Client: My target is a DUF956 family protein from Lentilactobacillus, possibly just one domain of it. Its sequence is: MNKLLKFQTHNPLNQFVEKQVNANLFVNQLTAMAGSLTLGNTGVEFERQFKNGFIQIPYSEIKSVEVQIIFKKFYRGIFIETNEGQRFNFVTSKTKDLVHVFNRKLPSGKVKRYVHKKKARQ

My starting nanobody, numbered sequentially like the target, is: EVQLVESGGGLVQAGESLRLSCAASGSISSGSWHGWYRQPPGKQREGVAAIVGRFLKFYAESVKGRFAISKANAKNTVYLQMNSLRPEDTAVYYCKVDIGGTTYWGQGTQVTVSS

Predicted complex (target, then binder):
């Protein structure tokens, strides 16, 4: 069993950690936040490096995980879209490791390749 | 055009709880920042907690573990649950929403915590 990882500033979502990576979070291009991204038994947790700002998303709240691949080979990161339509972009060098965990935790078809639109999002 | 309606302030004793509510009218996007600020007597207004959508949350160090921010999607309402209140939490509490570079403030609600 993986050792329990507990966030010190709030109740943890996960009891067991499957994968933890450093990542940058981008939310609607308003801010870029460095922190620790954890995938565990119940869901996704993100803790900002400077202790202010966190995310806790149960797997049941995830509509899709879209994998960003650039230059046909470089795994840049993921977009997590929630059932209510909020999107989080996590950029990390460990994207493949995250995809392996998501493929085990999410129903078939929820992990997919990100398809860029011609126009920039507004 | 966003209007903010705050409620839930009052006078309580140390160790007790209060729940503040901020109902927002008008068009609010999922990327908007909703937050609570407070101004203690004789001090500058300071950030307390903020939420973006339902899942991204921020807390000031002084309130971590005691306060909880949440948002009711269907109502455009943000709540601040304040537990284990201390006299130093005494302040006027303001709701704030940032939308597209424009800041909207509520009128403020007094929270007084007696020892």
């Amino acid at each position: 069993m993986n050792k329990l990882l507990k966030f010190q500033t709030h109740n943890p979502l996960n009891q067991f950690v499957e994968k933890q990576v450093n990542a940058n979070l981008f939310v609607n291009q308003l801010t870029a936040m460095a922190g620790s991204l954890t995938l565990g038994n119940t869901g996704v947790e993100f803790e900002r490096q400077f202790k202010n700002g966190f995310i806790q998303i149960p797997y049941s709240e995830i509509k899709s995980v879209e994998v960003q691949i650039i230059f046909k080979k470089f795994y840049r990161g993921i977009f997590i879209e929630t059932n209510e339509g909020q999107r989080f972009n996590f950029v990390t060098s460990k994207t493949k490791d995250l995809v392996h965990v998501f493929n085990r935790k999410l129903p078939s078809g929820k992990v997919k390749r990100y398809v860029h639109k011609k126009k920039a999002r507004q | 055009e966003v209007q903010l309606v705050e409620s839930g302030g009052g006078l309580v004793q140390a160790g007790e709880s209060l729940r503040l509510s901020c109902a927002a009218s008008g068009s609010i996007s999922s990327g908007s920042w909703h937050g609570w600020y407070r101004q203690p007597p004789g001090k500058q207004r300071e950030g307390v907690a903020a939420i973006v959508g339902r899942f991204l949350k921020f807390y000031a160090e002084s309130v971590k573990g005691r306060f909880a921010i949440s948002k009711a999607n269907a109502k455009n309402t943000v709540y601040l649950q304040m537990n284990s209140l201390r006299p130093e939490d005494t302040a006027v509490y303001y709701c704030k929403v940032d939308i597209g570079g424009t800041t909207y403030w509520g009128q403020g609600t007094q929270v007084t915590v007696s020892s």

Where is the site?

Consultant: It is mostly strand, centered on target residues Asn52 to Pro58, with Met33, Glu61 and the stretch from Thr82 to Phe88 nearby. The nanobody meets it mainly through its CDR2 loop. All structures and changes in binding here are computed, not measured.

Client: True or false: Val52Leu with Phe55Trp, both in CDR2, would cost the starting design some predicted binding.

Consultant: False; predicted binding improves, and this variant becomes the working design. Leu52 keeps a backbone hydrogen bond to the target's Gln86 and reaches its Val27. Trp55 covers the same target residues as phenylalanine, Ile57, Glu61, Thr82 and Phe88, and extends to Gln56, Pro58 and Glu84, hydrogen bonding to the last. A larger ring with an NH plausibly suits this partly polar patch, though either swap could contribute.

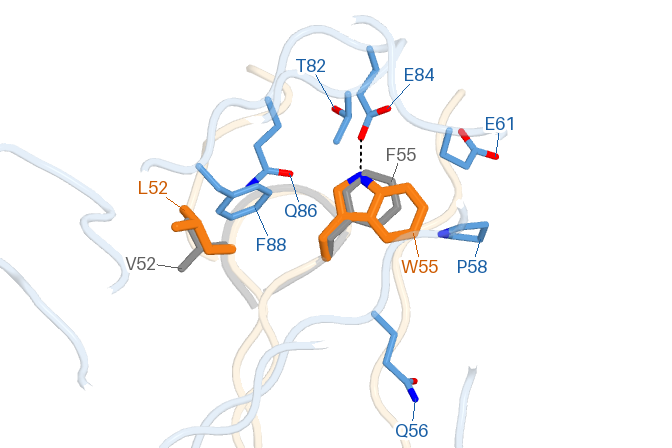
Phe55Trp and Val52Leu near target Glu84, Gln86 and Phe88, with old side chains gray, new ones orange and target residues blue. In every panel, a dashed line is a polar contact in that particular model; a bond that most other predictions lack is treated as absent in the text.

Client: How does Trp55Gly with Leu56Thr compare with the working design?

Consultant: It falls far short in predicted affinity, with no reliable placement on the target. Glycine removes the whole ring, and threonine is smaller and more polar than the leucine lying against target Met33, Phe54 and Ile55. Too little hydrophobic surface probably remains.

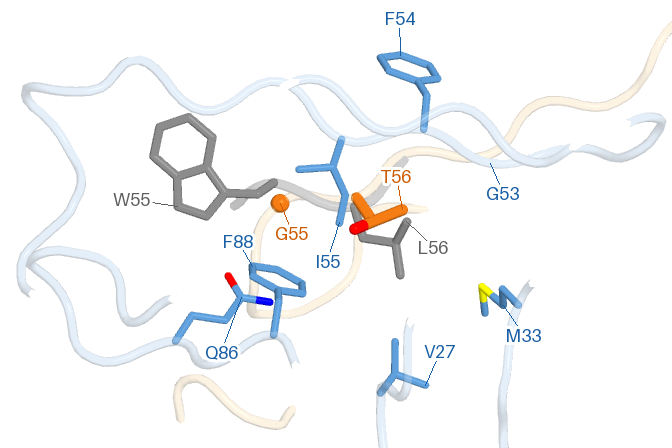
Trp55Gly and Leu56Thr overlaid on the earlier pose, near target Ile55 and Phe88.

Client: Rank Arg54Asn with Tyr59Ile against the working design.

Consultant: The working design is predicted to bind much more strongly. Neutral Asn54 loses arginine's salt bridge to target Glu61. Ile59 still touches target Phe54 but lacks tyrosine's backbone hydrogen bond to target Asn52. Either loss could matter.

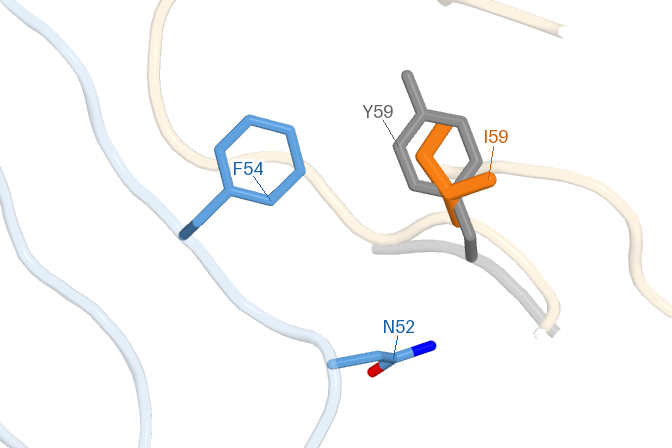
Tyr59Ile beside target Asn52 and Phe54.

Client: Say we introduce Trp55Asn and Phe58Asn. Gain, loss or no real change?

Consultant: A large predicted loss, and the complex becomes uncertain. Besides Trp55, this removes the ring resting on target Met33, Asn52 and Gly53. Small amides likely cannot replace so much nonpolar contact.

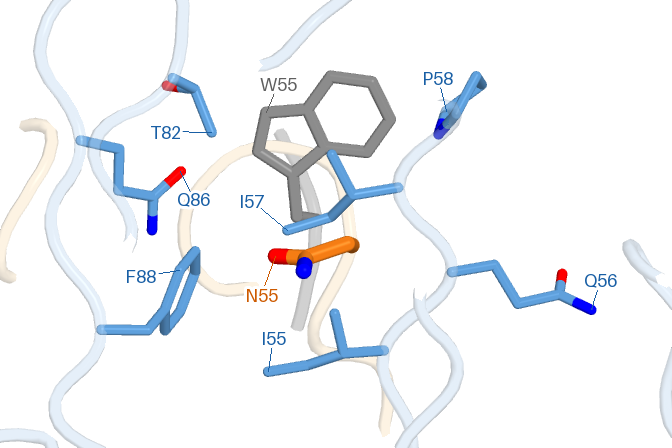
Trp55Asn overlaid on the earlier pose, near target Ile57, Pro58 and Phe88.

Client: True or false: Leu56Lys with Phe58Tyr would weaken predicted binding.

Consultant: True, severely, and no dependable pose emerges. Both original side chains touch the target's Met33. A charge and a hydroxyl may be costly to bury there, but their effects cannot be separated.

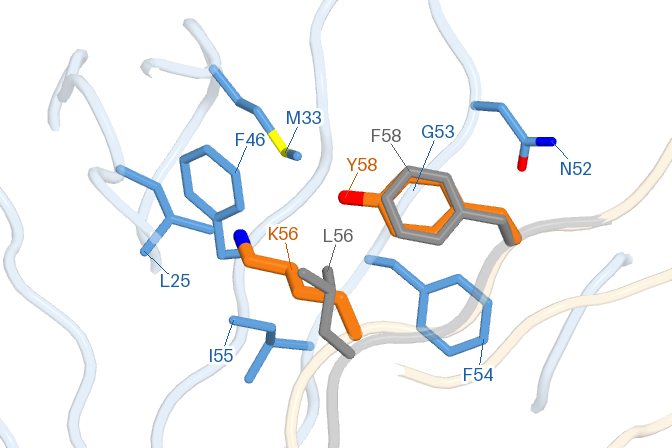
Leu56Lys and Phe58Tyr overlaid on the earlier pose, near target Met33 and Ile55.

Client: How does Lys57Leu with Phe58Trp compare?

Consultant: Its predicted affinity is far below the working design's, and its position is unresolved. Lys57 lies against target Phe54 and pairs with it backbone to backbone, which leucine could in principle also do. Tryptophan may be too bulky beside target Met33 and Gly53, though that is conjecture.

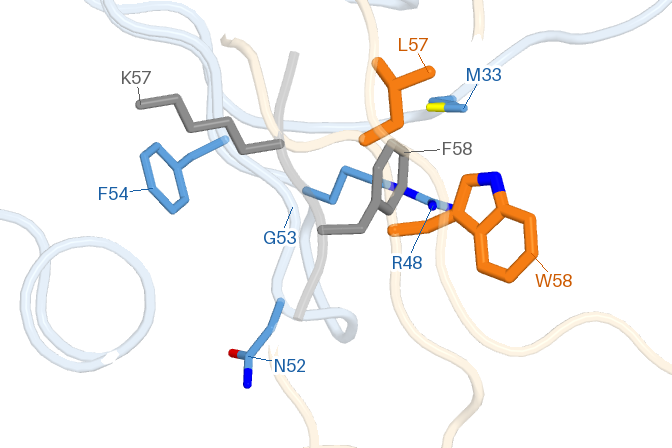
Phe58Trp and Lys57Leu near target Met33, Gly53 and Phe54.

Client: Which ranks higher, Lys57Phe with Tyr59Asn or the working design?

Consultant: Neither; they look equivalent in the predictions, so the working design stays. Phe57 preserves the pairing and contact with target Phe54. Asn59 leaves that ring but keeps the backbone hydrogen bond to target Asn52. Elsewhere, contacts with target Val27 and Met33 go, while backbone bonds to its Thr9 and Gln86 appear. Lysine's charge and tyrosine's ring both seem replaceable in this combination.

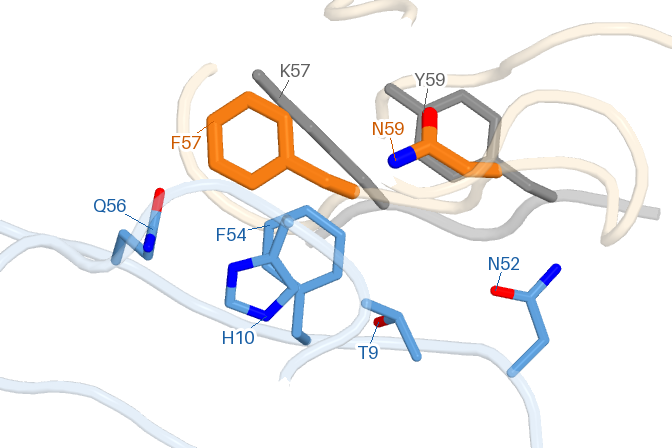
Tyr59Asn and Lys57Phe beside target Asn52 and Phe54.

Client: Say we make Ser30Ala, in CDR1, with Arg54Gln. Gain, loss or neither?

Consultant: A large computed loss. Ser30 only grazes target Glu84 and Gln86, and alanine makes no lasting contact. Gln54 keeps the backbone bond to Gln86 but loses the salt bridge to target Glu61. As with asparagine, the missing charge is the likelier cause.

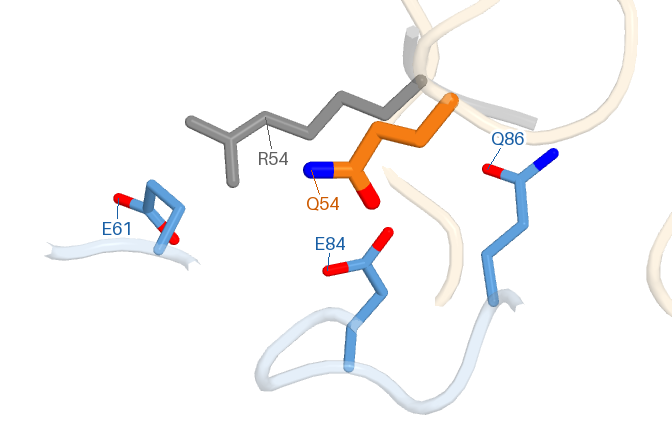
Arg54Gln near target Glu61, Glu84 and Gln86.

Client: True or false: Gly53Arg with Phe58Arg would cost predicted binding.

Consultant: True, a great deal, with no trustworthy pose. The binder's Gly53 just brushes target Gln86, and a long side chain could disturb the loop there. Arg58 would replace the ring on target Met33 with a positive charge near target Arg48, possibly causing repulsion.

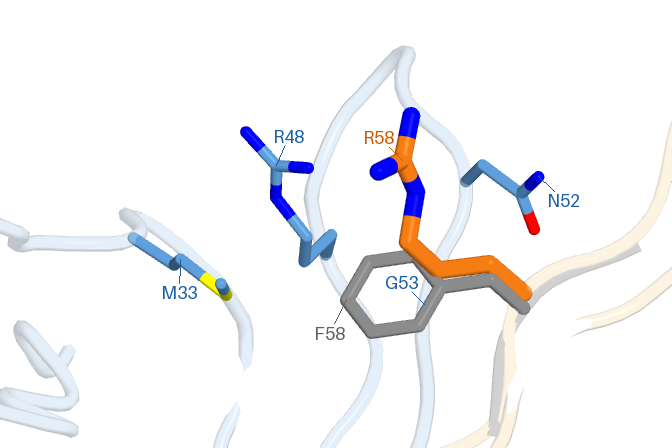
Phe58Arg overlaid on the earlier pose, near target Met33 and Arg48.

Client: How does Ser30His with Phe58Leu compare?

Consultant: It outperforms the working design in predicted affinity and replaces it. His30, like serine, hardly meets the target. Leu58 keeps target Met33 but gives up its Asn52 and Gly53. Meanwhile the binder's Tyr59 pairs backbone to backbone with Asn52, its Leu56 reaches target Phe88, and its Trp55 reaches target Gln86, although backbone bonds to Gln86 are lost. The smaller leucine may let the loop settle differently, but neither swap is tested alone.

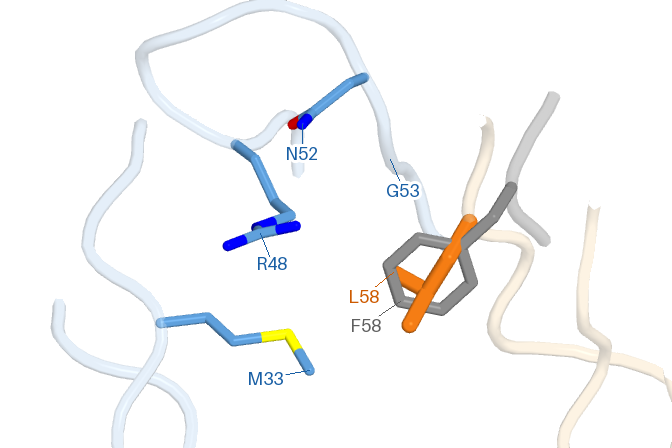
Phe58Leu near target Met33, Asn52 and Gly53.

Client: Rank Leu52Arg with Lys57Thr against this working design.

Consultant: The working design is far stronger in the predictions. Arg52 trades leucine's contacts with target Val27 and Gln86 for hydrogen bonds. Thr57 keeps the pairing with target Phe54 and adds a bond to its backbone, but no longer nestles against it. The new polar bonds apparently fail to repay the lost packing.

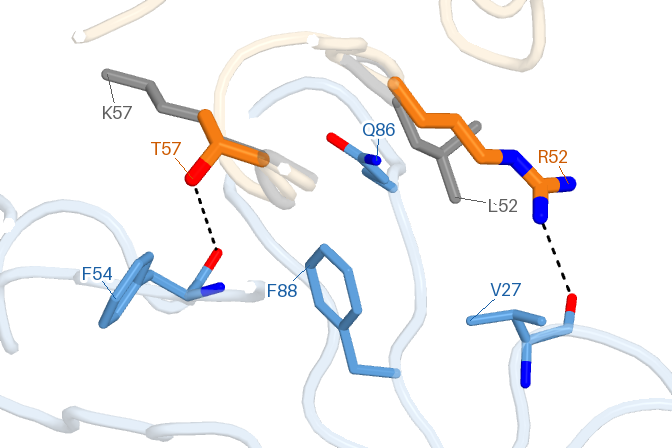
Lys57Thr and Leu52Arg near target Val27, Phe54 and Gln86.

Client: Say we make Trp55Tyr and Leu58Phe. Gain, loss or neither?

Consultant: A large predicted loss. The binder shifts, and Tyr55 hydrogen bonds to target Glu61 but abandons target Gln56, Pro58, Glu84 and Gln86. Phe58 regains its old contacts. Since earlier working designs carry Phe58, tyrosine is the stronger suspect.

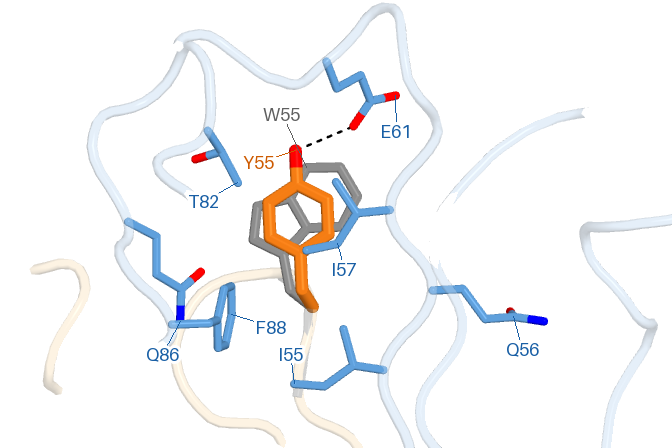
Trp55Tyr near target Ile57, Glu61 and Phe88.

Client: True or false: Trp55Glu with Leu56Thr would reduce predicted binding.

Consultant: True, sharply, and no clear binding mode remains. Glu55 would bring negative charge near target Glu61 and Glu84, while threonine shortens the side chain touching target Leu25, Met33, Ile55 and Phe88. Repulsion and lost packing could both contribute.

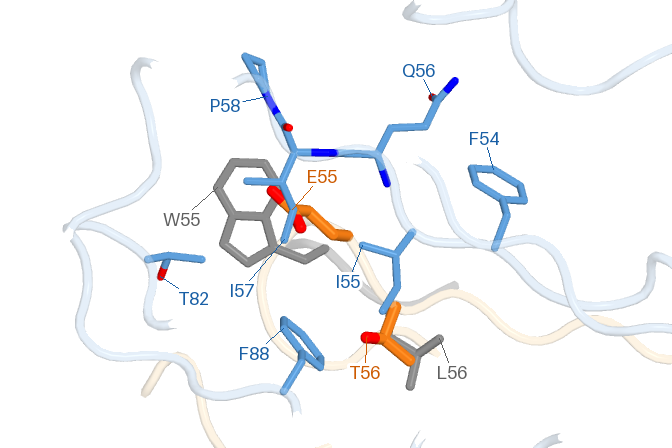
Trp55Glu and Leu56Thr overlaid on the earlier pose, near target Ile55, Ile57 and Phe88.

Client: How does Lys57Asp with Tyr59Phe compare?

Consultant: It falls far short in predicted affinity and cannot be placed with confidence. The original residues pair with the target's backbone at Phe54 and Asn52. Phe59 loses only a hydroxyl, so suspicion falls on aspartate, which generally favors strand pairing poorly and offers little surface to target Phe54.

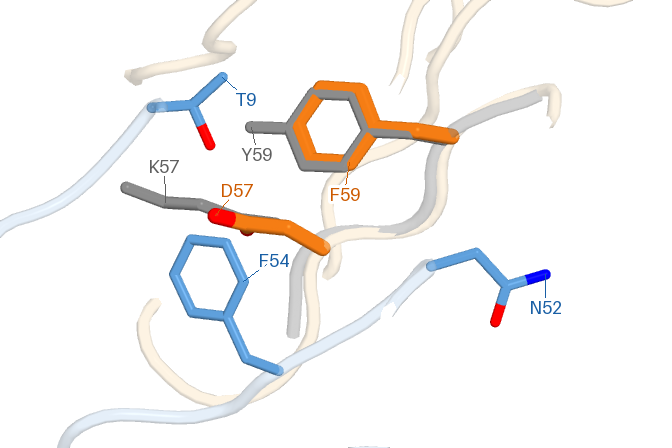
Lys57Asp and Tyr59Phe overlaid on the earlier pose, near target Asn52 and Phe54.

Client: Rank Leu52Thr with Trp55Gly against the working design.

Consultant: The working design leads by far in predicted binding; the variant finds no convincing pose. Threonine shortens the side chain touching target Val27 and Gln86, and glycine again empties the broad patch under Trp55, probably the greater harm.

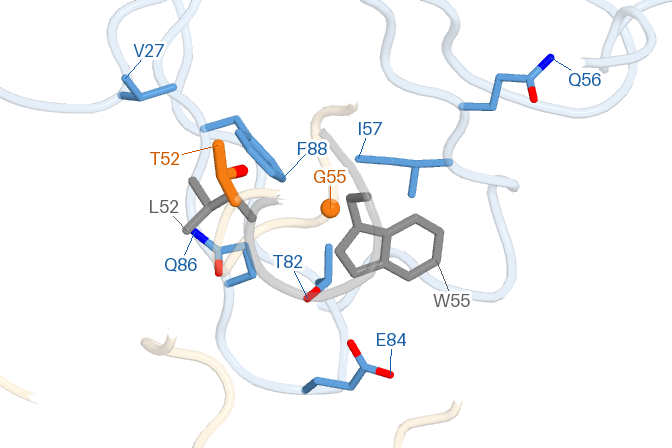
Trp55Gly and Leu52Thr overlaid on the earlier pose, near target Val27, Ile57 and Phe88.

Client: Say we make Gly31Asn, in CDR1, with Trp55Leu. Gain, loss or neither?

Consultant: A predicted loss, though a milder one. Asn31, like glycine, only skims target Gln86. Leu55 holds target Ile57 and Phe88 but loses tryptophan's other contacts, including the hydrogen bond to target Glu84. Leucine seems to serve the patch's hydrophobic center while missing its rim.

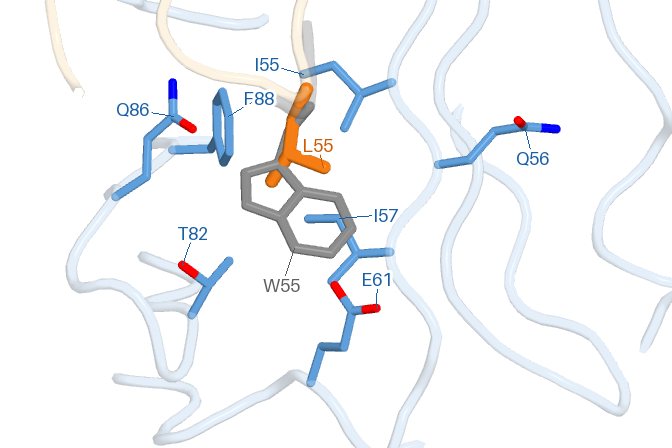
Trp55Leu near target Ile57, Thr82 and Phe88.

Client: True or false: Arg54Lys with Leu58Tyr would cost predicted binding.

Consultant: True, heavily. Lys54 touches target Glu84 but loses arginine's salt bridges to it and to Glu61, so positive charge alone appears insufficient. Tyr58 hydrogen bonds to target Arg48 but leaves Met33, and the binder's Tyr59 loses its backbone pairing with target Asn52. Either swap may be responsible.

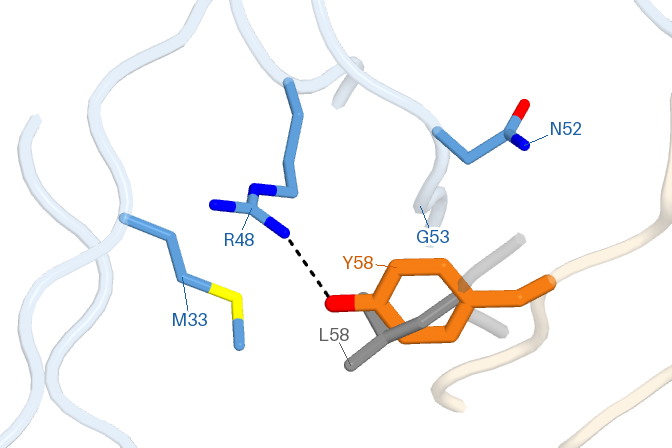
Leu58Tyr near target Met33, Arg48 and Asn52.

Client: How does Gly31Gln with Lys57His compare?

Consultant: Its predicted affinity is higher, so it becomes the working design. Gln31 reaches target Gly85, whereas glycine merely skirted Gln86. His57 keeps the pairing and contact with target Phe54 and adds a hydrogen bond to its backbone. Histidine thus offers both bonding and packing, where threonine gave up the packing, though Gln31 may share the credit.

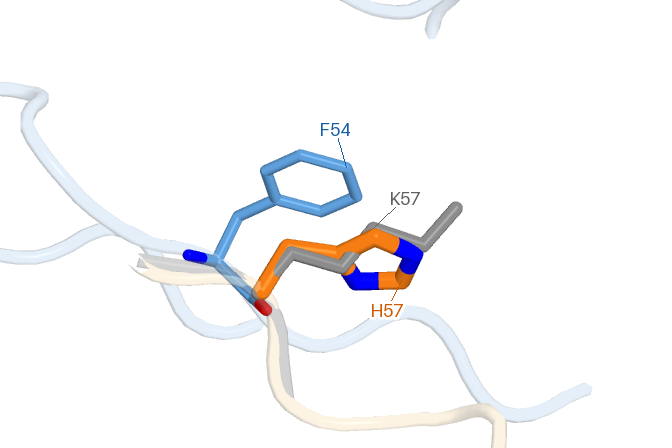
Lys57His beside target Phe54.

Client: Rank Leu58Phe with Tyr59Glu against this working design.

Consultant: The working design is predicted to be much stronger. Phe58 trades target Arg48 for Asn52 and Gly53. Glu59 keeps a backbone hydrogen bond to target Asn52 but no longer lies against it or Phe54, and the binder's His57 loses its extra bond. Asparagine is tolerated at 59 in an earlier variant, so glutamate's charge may matter more than the missing ring.

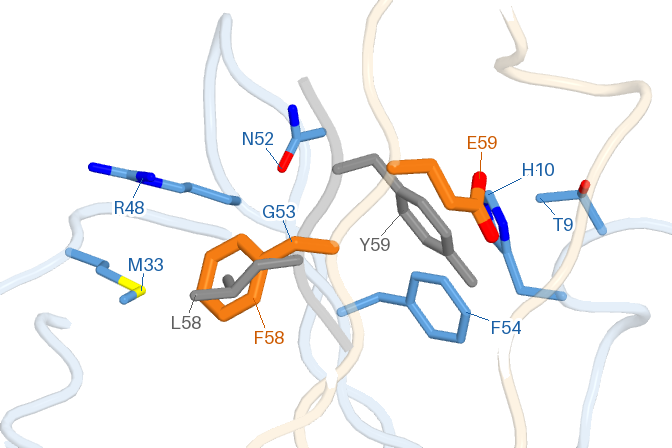
Leu58Phe and Tyr59Glu near target Arg48, Asn52 and Phe54.

Client: Which design is best overall?

Consultant: The one carrying Ser30His, Gly31Gln, Val52Leu, Phe55Trp, Lys57His and Phe58Leu. Its predicted binding is far better than the start's, and its modelled interface is confident. Its sequence is: EVQLVESGGGLVQAGESLRLSCAASGSISHQSWHGWYRQPPGKQREGVAAILGRWLHLYAESVKGRFAISKANAKNTVYLQMNSLRPEDTAVYYCKVDIGGTTYWGQGTQVTVSS

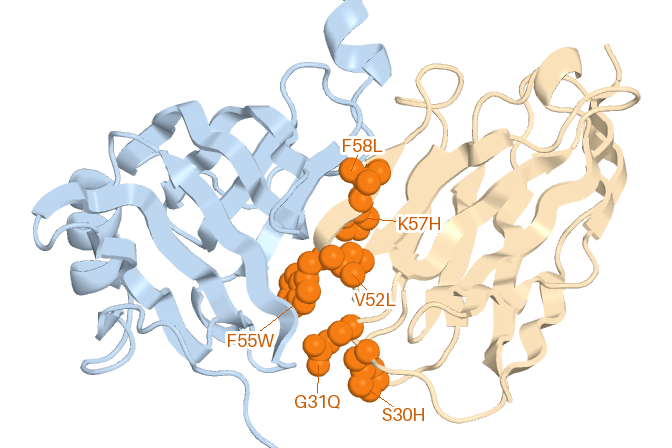
The final complex, with the target pale blue, the binder pale orange and side chains that differ from the start as orange spheres.

Client: What does this target want from a binder?

Consultant: The predictions favor an interface carried by CDR2. Tryptophan at 55 spans the patch around target Ile57 and Phe88, and arginine at 54 bridges target Glu61 and Glu84. Leucines suit 52, 56 and 58, meeting target Gln86, Ile55 and Met33 respectively. Positions 57 and 59 pair with the target's backbone at Phe54 and Asn52, with histidine and tyrosine in the best design. Glutamine at 31 adds a peripheral contact.

The predictions argue against smaller residues at 55, replacing Arg54 even with lysine, polar or charged side chains at 52, 56 and 58, tryptophan at 58, and acids at 57 or 59. Because every swap comes with a partner, these single-position preferences remain inferences.